The target is a cytoplasmic protein from Erysipelotrichaceae, or possibly one domain of it: MTIKMKANDSVFYVNDVPYPIESIEKIDILMEDKKFKGKTKPFVHQICGGATTIVAHALFEPSGYVGLRIRMKDQTIADYISKEPVYHNTDPYHKDMQVAEEIKRKLLKNQRLQKEKSNNSL

The starting design is a minibinder of 87 residues: GREELERQIRREERFIRLMFRIALAILKYKYRRDLRNARAEFRREGTSPEEQRQKLQNTRKYYRFKLEQVVDEYEFEMAATRAKRNQ

The site centres on a target helix running from Ala51 to Leu59. The binder's first helix lays mostly nonpolar side chains along it, against Ala51, Thr52, Ile54, Val55, Ala58 and Leu59. The binder's second helix meets target His57 and extends to Ile29 and Leu30 on a strand, His88 and Asn89 in a loop, and Tyr93, His94 and Met97 on another helix.

All structures and binding effects described here come from computation, and none has been measured in a laboratory. Each step alters the current lead, meaning the best design so far.

## Step 1: Ile16Gly and Met19Tyr

Binder Ile16 grazes target Ala51 and Ile54, while Met19 rests against Ala51, Thr52, Ile54 and Val55. How should a variant with Ile16Gly and Met19Tyr rank against the starting design?

Far below it in predicted binding, so both are dropped. No reliable bound arrangement emerges. Glycine may weaken the first helix, and a rigid ring may not fit where flexible methionine does, but the two effects cannot be separated.

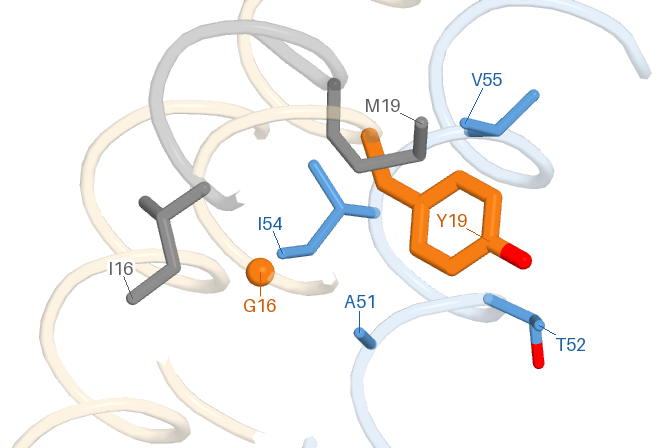
Met19Tyr and Ile16Gly, with old side chains in gray, new ones in orange, and target Ala51, Thr52, Ile54 and Val55 in blue. These views use one predicted model apiece and draw its polar contacts as dashes; some don't hold up in repeat predictions, and the text doesn't count them.

## Step 2: Thr59Tyr and Phe65Trp

On the binder's second helix, Thr59 brushes target Asn89, and Phe65 lies against Ile29, Leu30 and Met97. What do Thr59Tyr and Phe65Trp do to complex formation?

They are predicted to disfavour it. Tyr59 only skims target His88 and Asn89, and Trp65 keeps Met97 but loses the strand. Binder Tyr62 trades target Asn89 and Tyr93 for Pro62, and binder Asn58 leaves His94. The added bulk may displace this stretch of helix, though either substitution could be responsible.

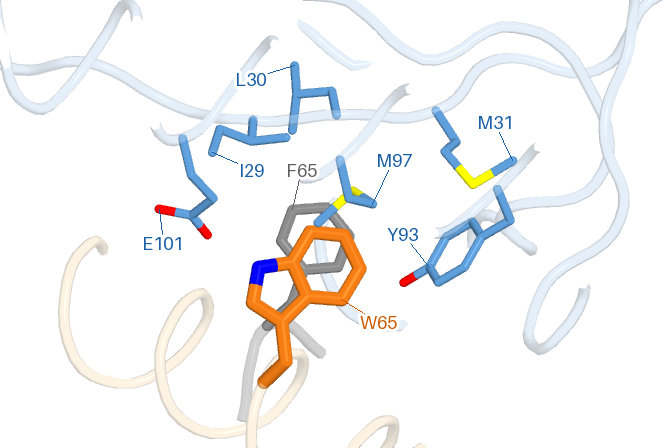
Phe65Trp beside target Ile29, Leu30 and Met97.

## Step 3: Phe65Leu

Does Phe65Leu, which removes the binder ring spanning target Ile29, Leu30 and Met97, gain or lose affinity?

It loses predicted affinity. Leu65 touches target Met97 and Glu101 but neither strand residue. Leucine is still hydrophobic, so the length and flat shape of phenylalanine probably matter here.

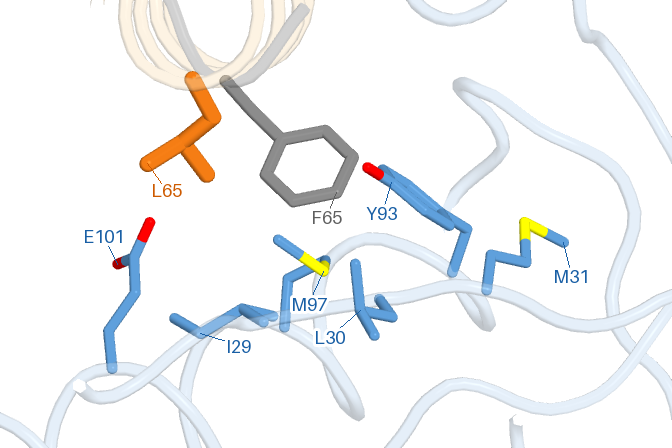
Phe65Leu with target Ile29, Leu30, Met97 and Glu101.

## Step 4: Tyr62Ile

Binder Tyr62 nestles against target His88, Asn89 and Tyr93. Is Tyr62Ile an improvement over the current lead?

No, it is predicted to be a large setback, and the binder cannot be placed with confidence. A short, branched, nonpolar side chain is probably a poor substitute for tyrosine among these aromatic and polar partners.

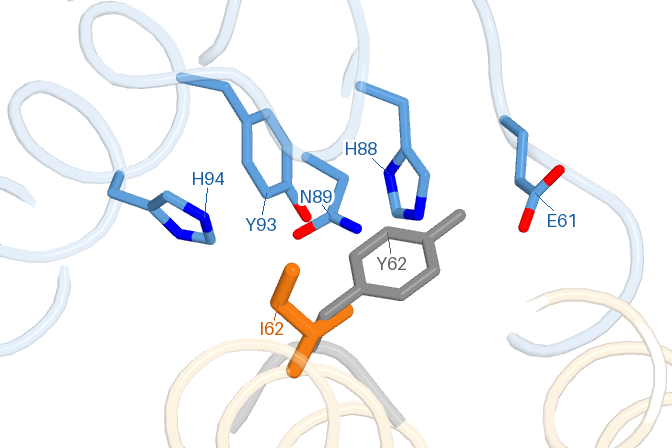
Tyr62Ile near target His88, Asn89 and Tyr93.

## Step 5: Tyr62Glu

If we introduce Tyr62Glu, replacing the same ring beside target His88, Asn89 and Tyr93, should the binder improve?

No, a decline is expected. Glu62 retains His88 and Tyr93 but loses Asn89, and binder Lys66 gives up its hydrogen bond to the backbone of target His57. Glutamate may suit the polar surroundings better than isoleucine does, but neither offers the ring's broad surface.

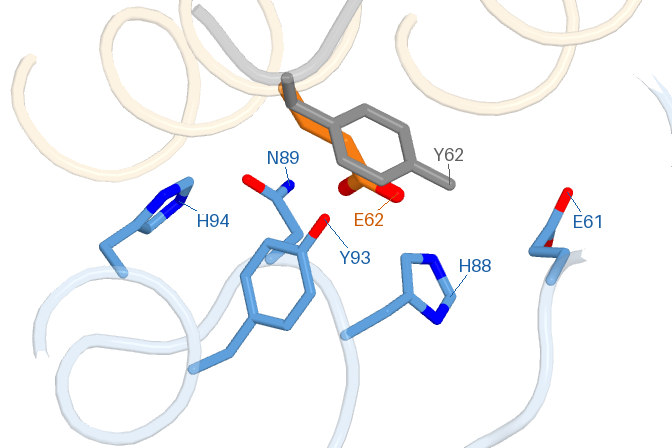
Tyr62Glu with target Glu61, His88, Asn89 and Tyr93.

## Step 6: Asn58Ser

Binder Asn58 leans on target His94. Where should Asn58Ser rank against the current lead?

Far below it in computed binding, with no dependable model of the complex. Serine may be too short to reach His94, although so small a contact hardly explains so large a drop.

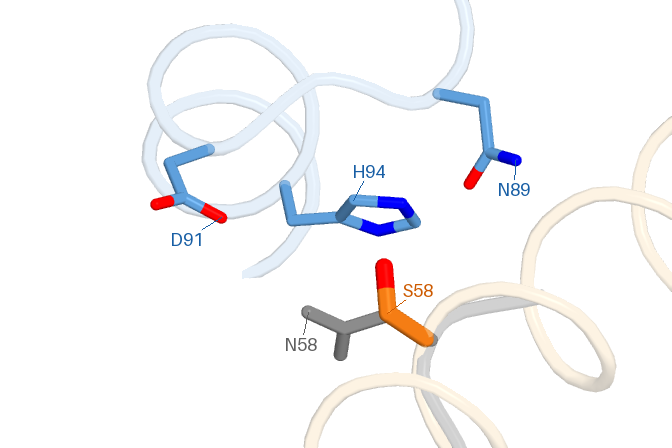
Asn58Ser, laid onto the earlier design's pose, near target Asn89, Asp91 and His94.

## Step 7: Val70Ile

Binder Val70 sits against target His57 and Ala58. How does Val70Ile affect complex formation?

Complex formation is predicted to be favoured, and this variant becomes the current lead. Ile70 contacts target Ile54 and His57. Binder Tyr62 and Glu73 gain hydrogen bonds to target His88 and His57 respectively, and binder Lys30 settles against Leu59. Some contacts lapse, including that of binder Met19 with Ile54. The extra carbon plausibly fills space along the target helix and slightly reseats the binder.

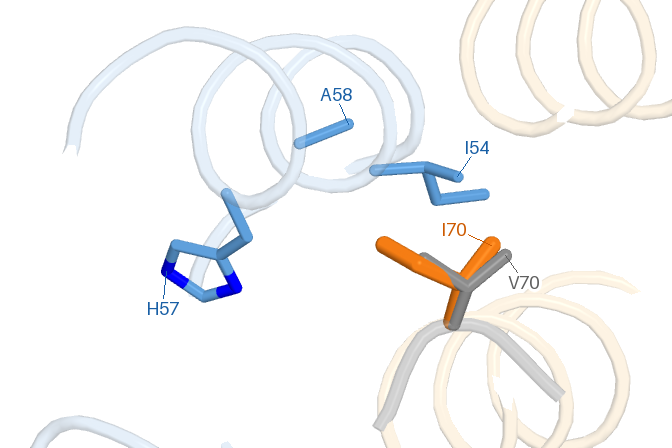
Val70Ile beside target Ile54, His57 and Ala58.

## Step 8: Ile16Leu

Binder Ile16 makes only glancing contact with target Ala51 and Ile54. Does Ile16Leu raise or lower affinity?

It lowers the modelled affinity. Leu16 presses on Ala51, but binder Glu77 loses that same partner, Met19 loses target Thr52, and Tyr62 loses its hydrogen bond to target His88. Moving the side chain's branch outward may crowd neighbouring contacts.

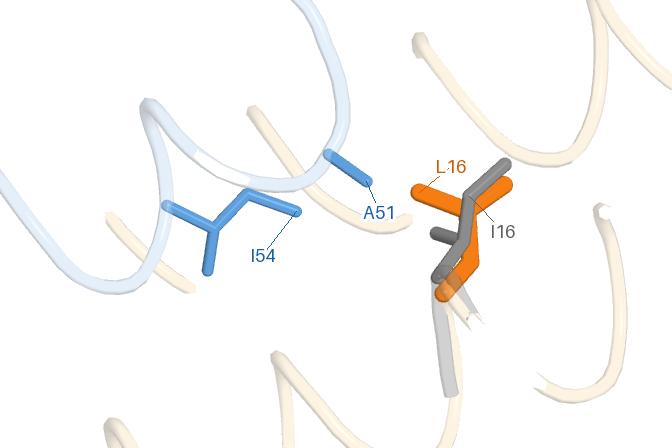
Ile16Leu next to target Ala51 and Ile54.

## Step 9: Arg17Tyr and Phe65Lys

Binder Arg17 has no lasting contact with the target, whereas Phe65 covers target Ile29, Leu30 and Met97. Do Arg17Tyr and Phe65Lys together improve on the current lead?

No, predicted binding weakens. Tyr17 also finds no steady partner, and Lys65 keeps only Met97. Gains elsewhere, including a salt bridge from binder Arg33 to target Glu61, do not compensate. A charge on a hydrophobic patch is the likelier cause, though this step does not isolate it.

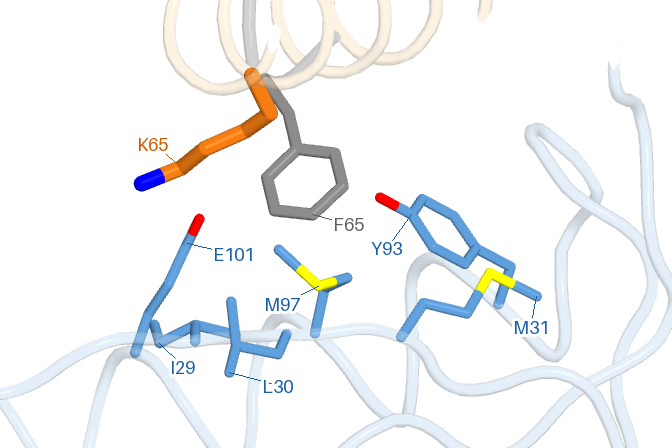
Phe65Lys with target Ile29, Leu30 and Met97.

## Step 10: Glu77Ala

Binder Glu77 lies over target Gly50 and Ala51 and hydrogen-bonds to the Gly50 backbone. Should we expect Glu77Ala to help?

No, the prediction is a decline. Ala77 makes no persistent contact, and binder Met19 slips off target Thr52. Glutamate probably suits the start of the target helix, where backbone amides tend to lack partners, and alanine's methyl group cannot accept a hydrogen bond.

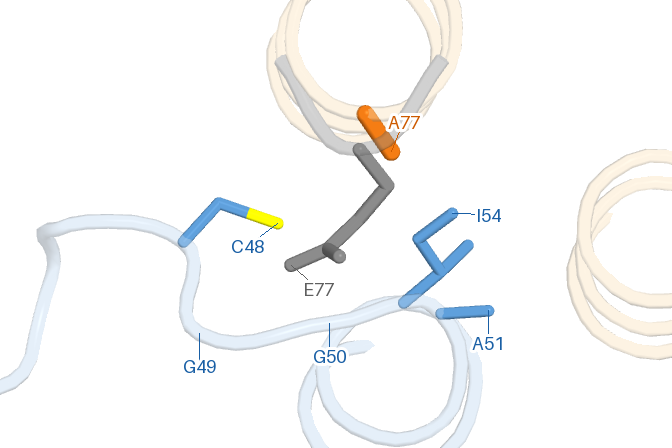
Glu77Ala near target Gly49, Gly50 and Ala51.

## Step 11: Asp34Leu and Tyr74Met

Binder Asp34 just reaches target Asn89, and Tyr74 now only skims target Ile54. How should Asp34Leu with Tyr74Met rank against the current lead?

Above it in predicted binding, so both are carried forward. Leu34 and Met74 touch the same partners just as lightly, while binder Phe65 adds target Met31. These contacts do little to explain the gain, and neither substitution can be credited alone.

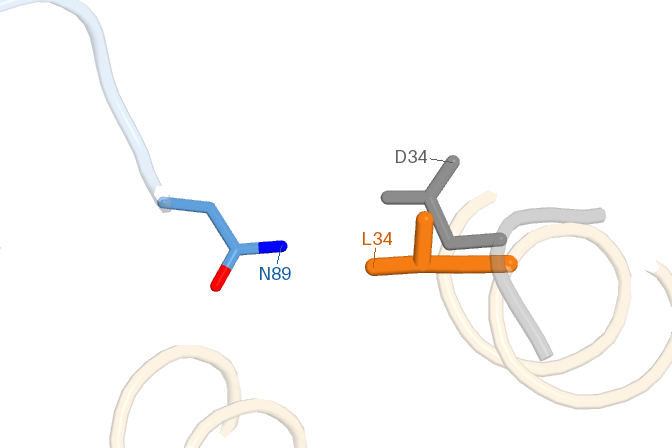
Asp34Leu beside target Asn89.

## Step 12: Asn58His

Binder Asn58 still rests on target His94. What does Asn58His mean for complex formation?

It is predicted to be strongly disfavoured, and no trustworthy binding position is found. Since both smaller serine and larger histidine fare badly, the position may need asparagine's particular size and polar geometry.

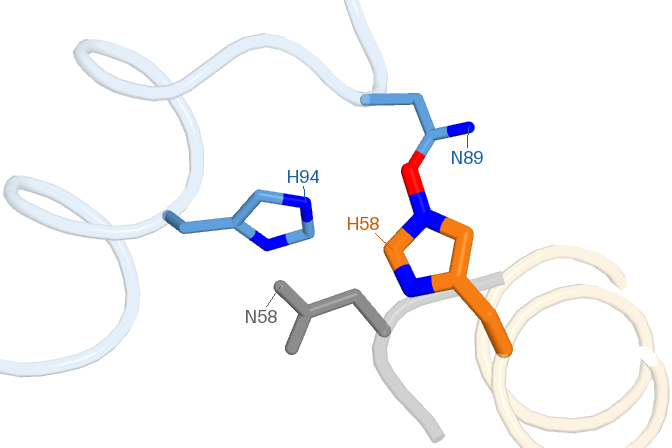
Asn58His with target Asn89 and His94.

## Step 13: Phe65Lys

Binder Phe65 now contacts target Ile29, Leu30, Met31 and Met97. Does Phe65Lys on its own gain or lose affinity?

It loses a great deal of predicted affinity, leaving the bound structure uncertain. This time lysine alone is responsible, probably because a flexible, charged chain cannot replace a ring on this nonpolar surface.

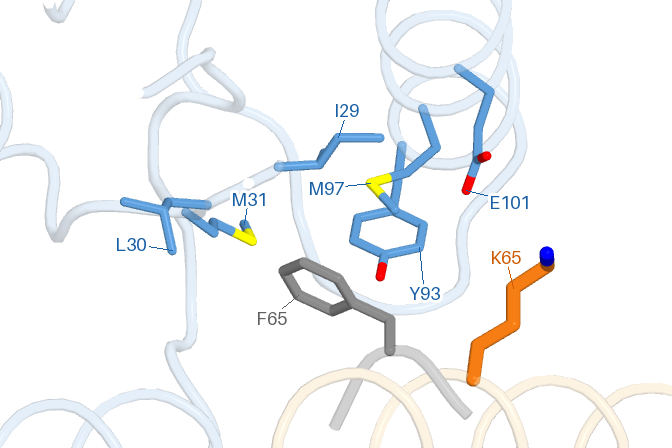
Phe65Lys among target Ile29, Leu30, Met31 and Met97.

## Step 14: Phe65Leu

With binder Phe65 reaching target Met31 as well as Ile29, Leu30 and Met97, is Phe65Leu an improvement in this setting?

No, it is modelled as far worse, with no convincing placement on the target. The penalty is larger than in step 3, which suggests that the current lead depends more on the ring than the starting design does.

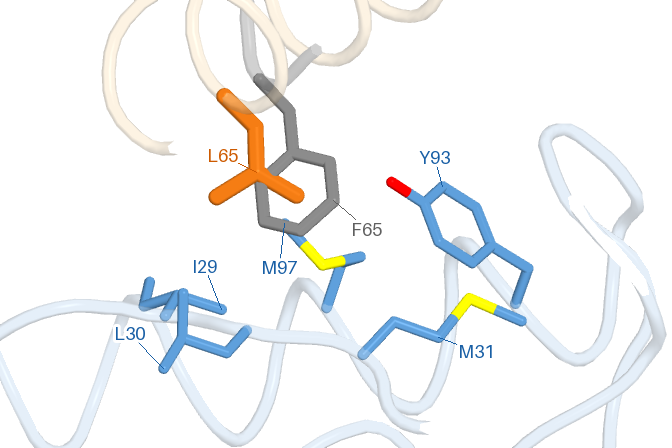
Phe65Leu among target Ile29, Leu30, Met31 and Met97.

## Step 15: Ile16Tyr

If we introduce Ile16Tyr where the binder's isoleucine grazes target Ala51 and Ile54, should binding improve?

No, a steep decline is expected. Tyr16 lies against Ala51, but binder Phe15 and Met19 both lose target Thr52, and binder Glu77 loses Ala51. As with leucine, closer contact here seems to push other residues away, and the bulkier side chain costs more.

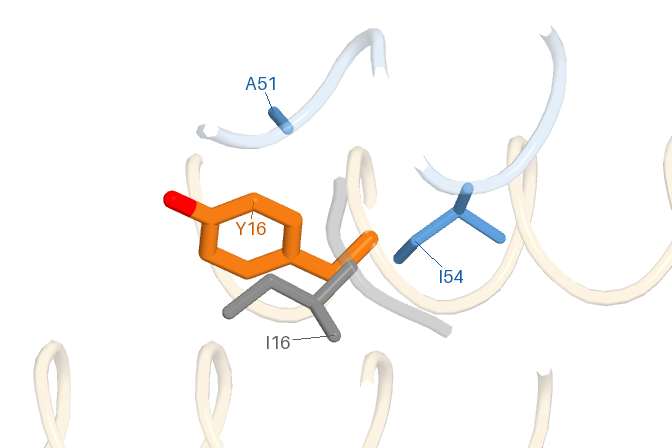
Ile16Tyr next to target Ala51 and Ile54.

## Step 16: Glu73Gln

Binder Glu73 touches target His57 and hydrogen-bonds to it. Where should Glu73Gln rank against the current lead?

Above it in computed binding, and the substitution is kept. Gln73 preserves the hydrogen bond and adds contact with target Thr53 and Ile54. Binder Met19 and Phe20 regain Ile54, and binder Lys61 forms a salt bridge with Glu101, although Phe65 loses target Ile29 and Ile70 loses target Ile54. A neutral amide is probably easier to bury here than a carboxylate of similar shape.

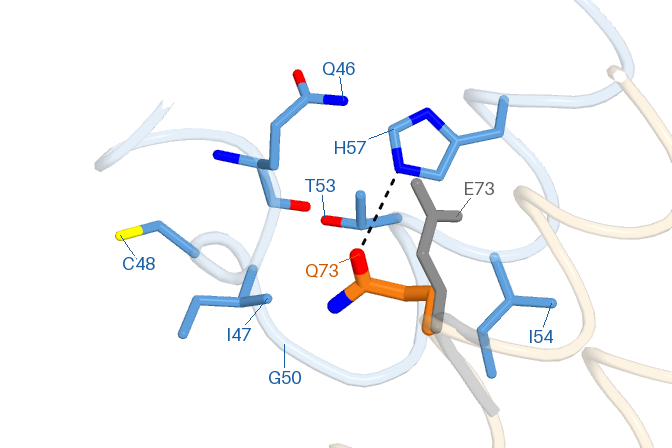
Glu73Gln with target Thr53, Ile54 and His57.

## Step 17: Ile26Tyr

Binder Ile26 fits against target Ala58 and Leu59. What effect does Ile26Tyr have on complex formation?

It is predicted to disfavour the complex, so isoleucine stays. Tyr26 keeps both partners, and binder Lys66 gains a salt bridge with target Glu61. However, binder Lys30 loses its hydrogen bonds to the Ala58 and Leu59 backbone, and Tyr62 loses its bond to target His88. The larger ring may hold the binder away from the end of the target helix.

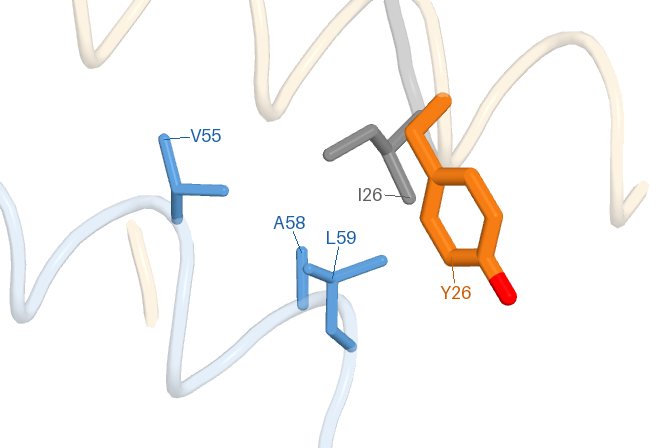
Ile26Tyr beside target Val55, Ala58 and Leu59.

## What does this target want from a binder?

The best design carries Asp34Leu, Val70Ile, Glu73Gln and Tyr74Met: GREELERQIRREERFIRLMFRIALAILKYKYRRLLRNARAEFRREGTSPEEQRQKLQNTRKYYRFKLEQIVDQMEFEMAATRAKRNQ

It is predicted to bind far better than the starting design, and its interface is modelled with confidence.

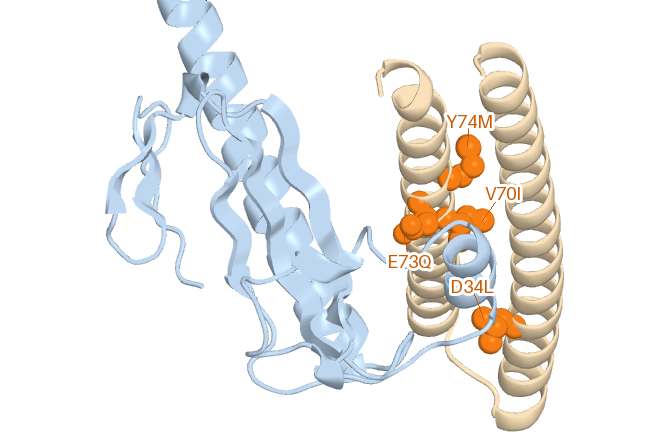
The final complex, with the target pale blue, the binder pale orange, and side chains that differ from the start as orange spheres.

On the binder's first helix, the predictions favour a nonpolar face of Phe15, Met19, Phe20, Ile22, Ala23, Ile26 and Leu27 along the target helix. Binder Lys30 completes it, bonding to the backbone of target Ala58 and Leu59 and pairing with Glu61. Isoleucine is preferred at binder positions 16 and 26, where leucine at the former and tyrosine at either cost contacts elsewhere.

On the second helix, they favour asparagine at 58 against target His94, tyrosine at 62 against His88, Asn89 and Tyr93, and phenylalanine at 65 against Leu30, Met31 and Met97. Target His57 is best served by hydrophobic Ile70 and neutral, hydrogen-bonding Gln73, while binder Glu77 supplies an acceptor for the backbone of target Gly50. Binder Leu34 and Met74 are supported only as a pair.

The changes to avoid, by these predictions, are resizing Asn58, replacing the rings at 62 and 65, putting a charge on the hydrophobic patch, trimming Glu77, and adding bulk at 16 or 26.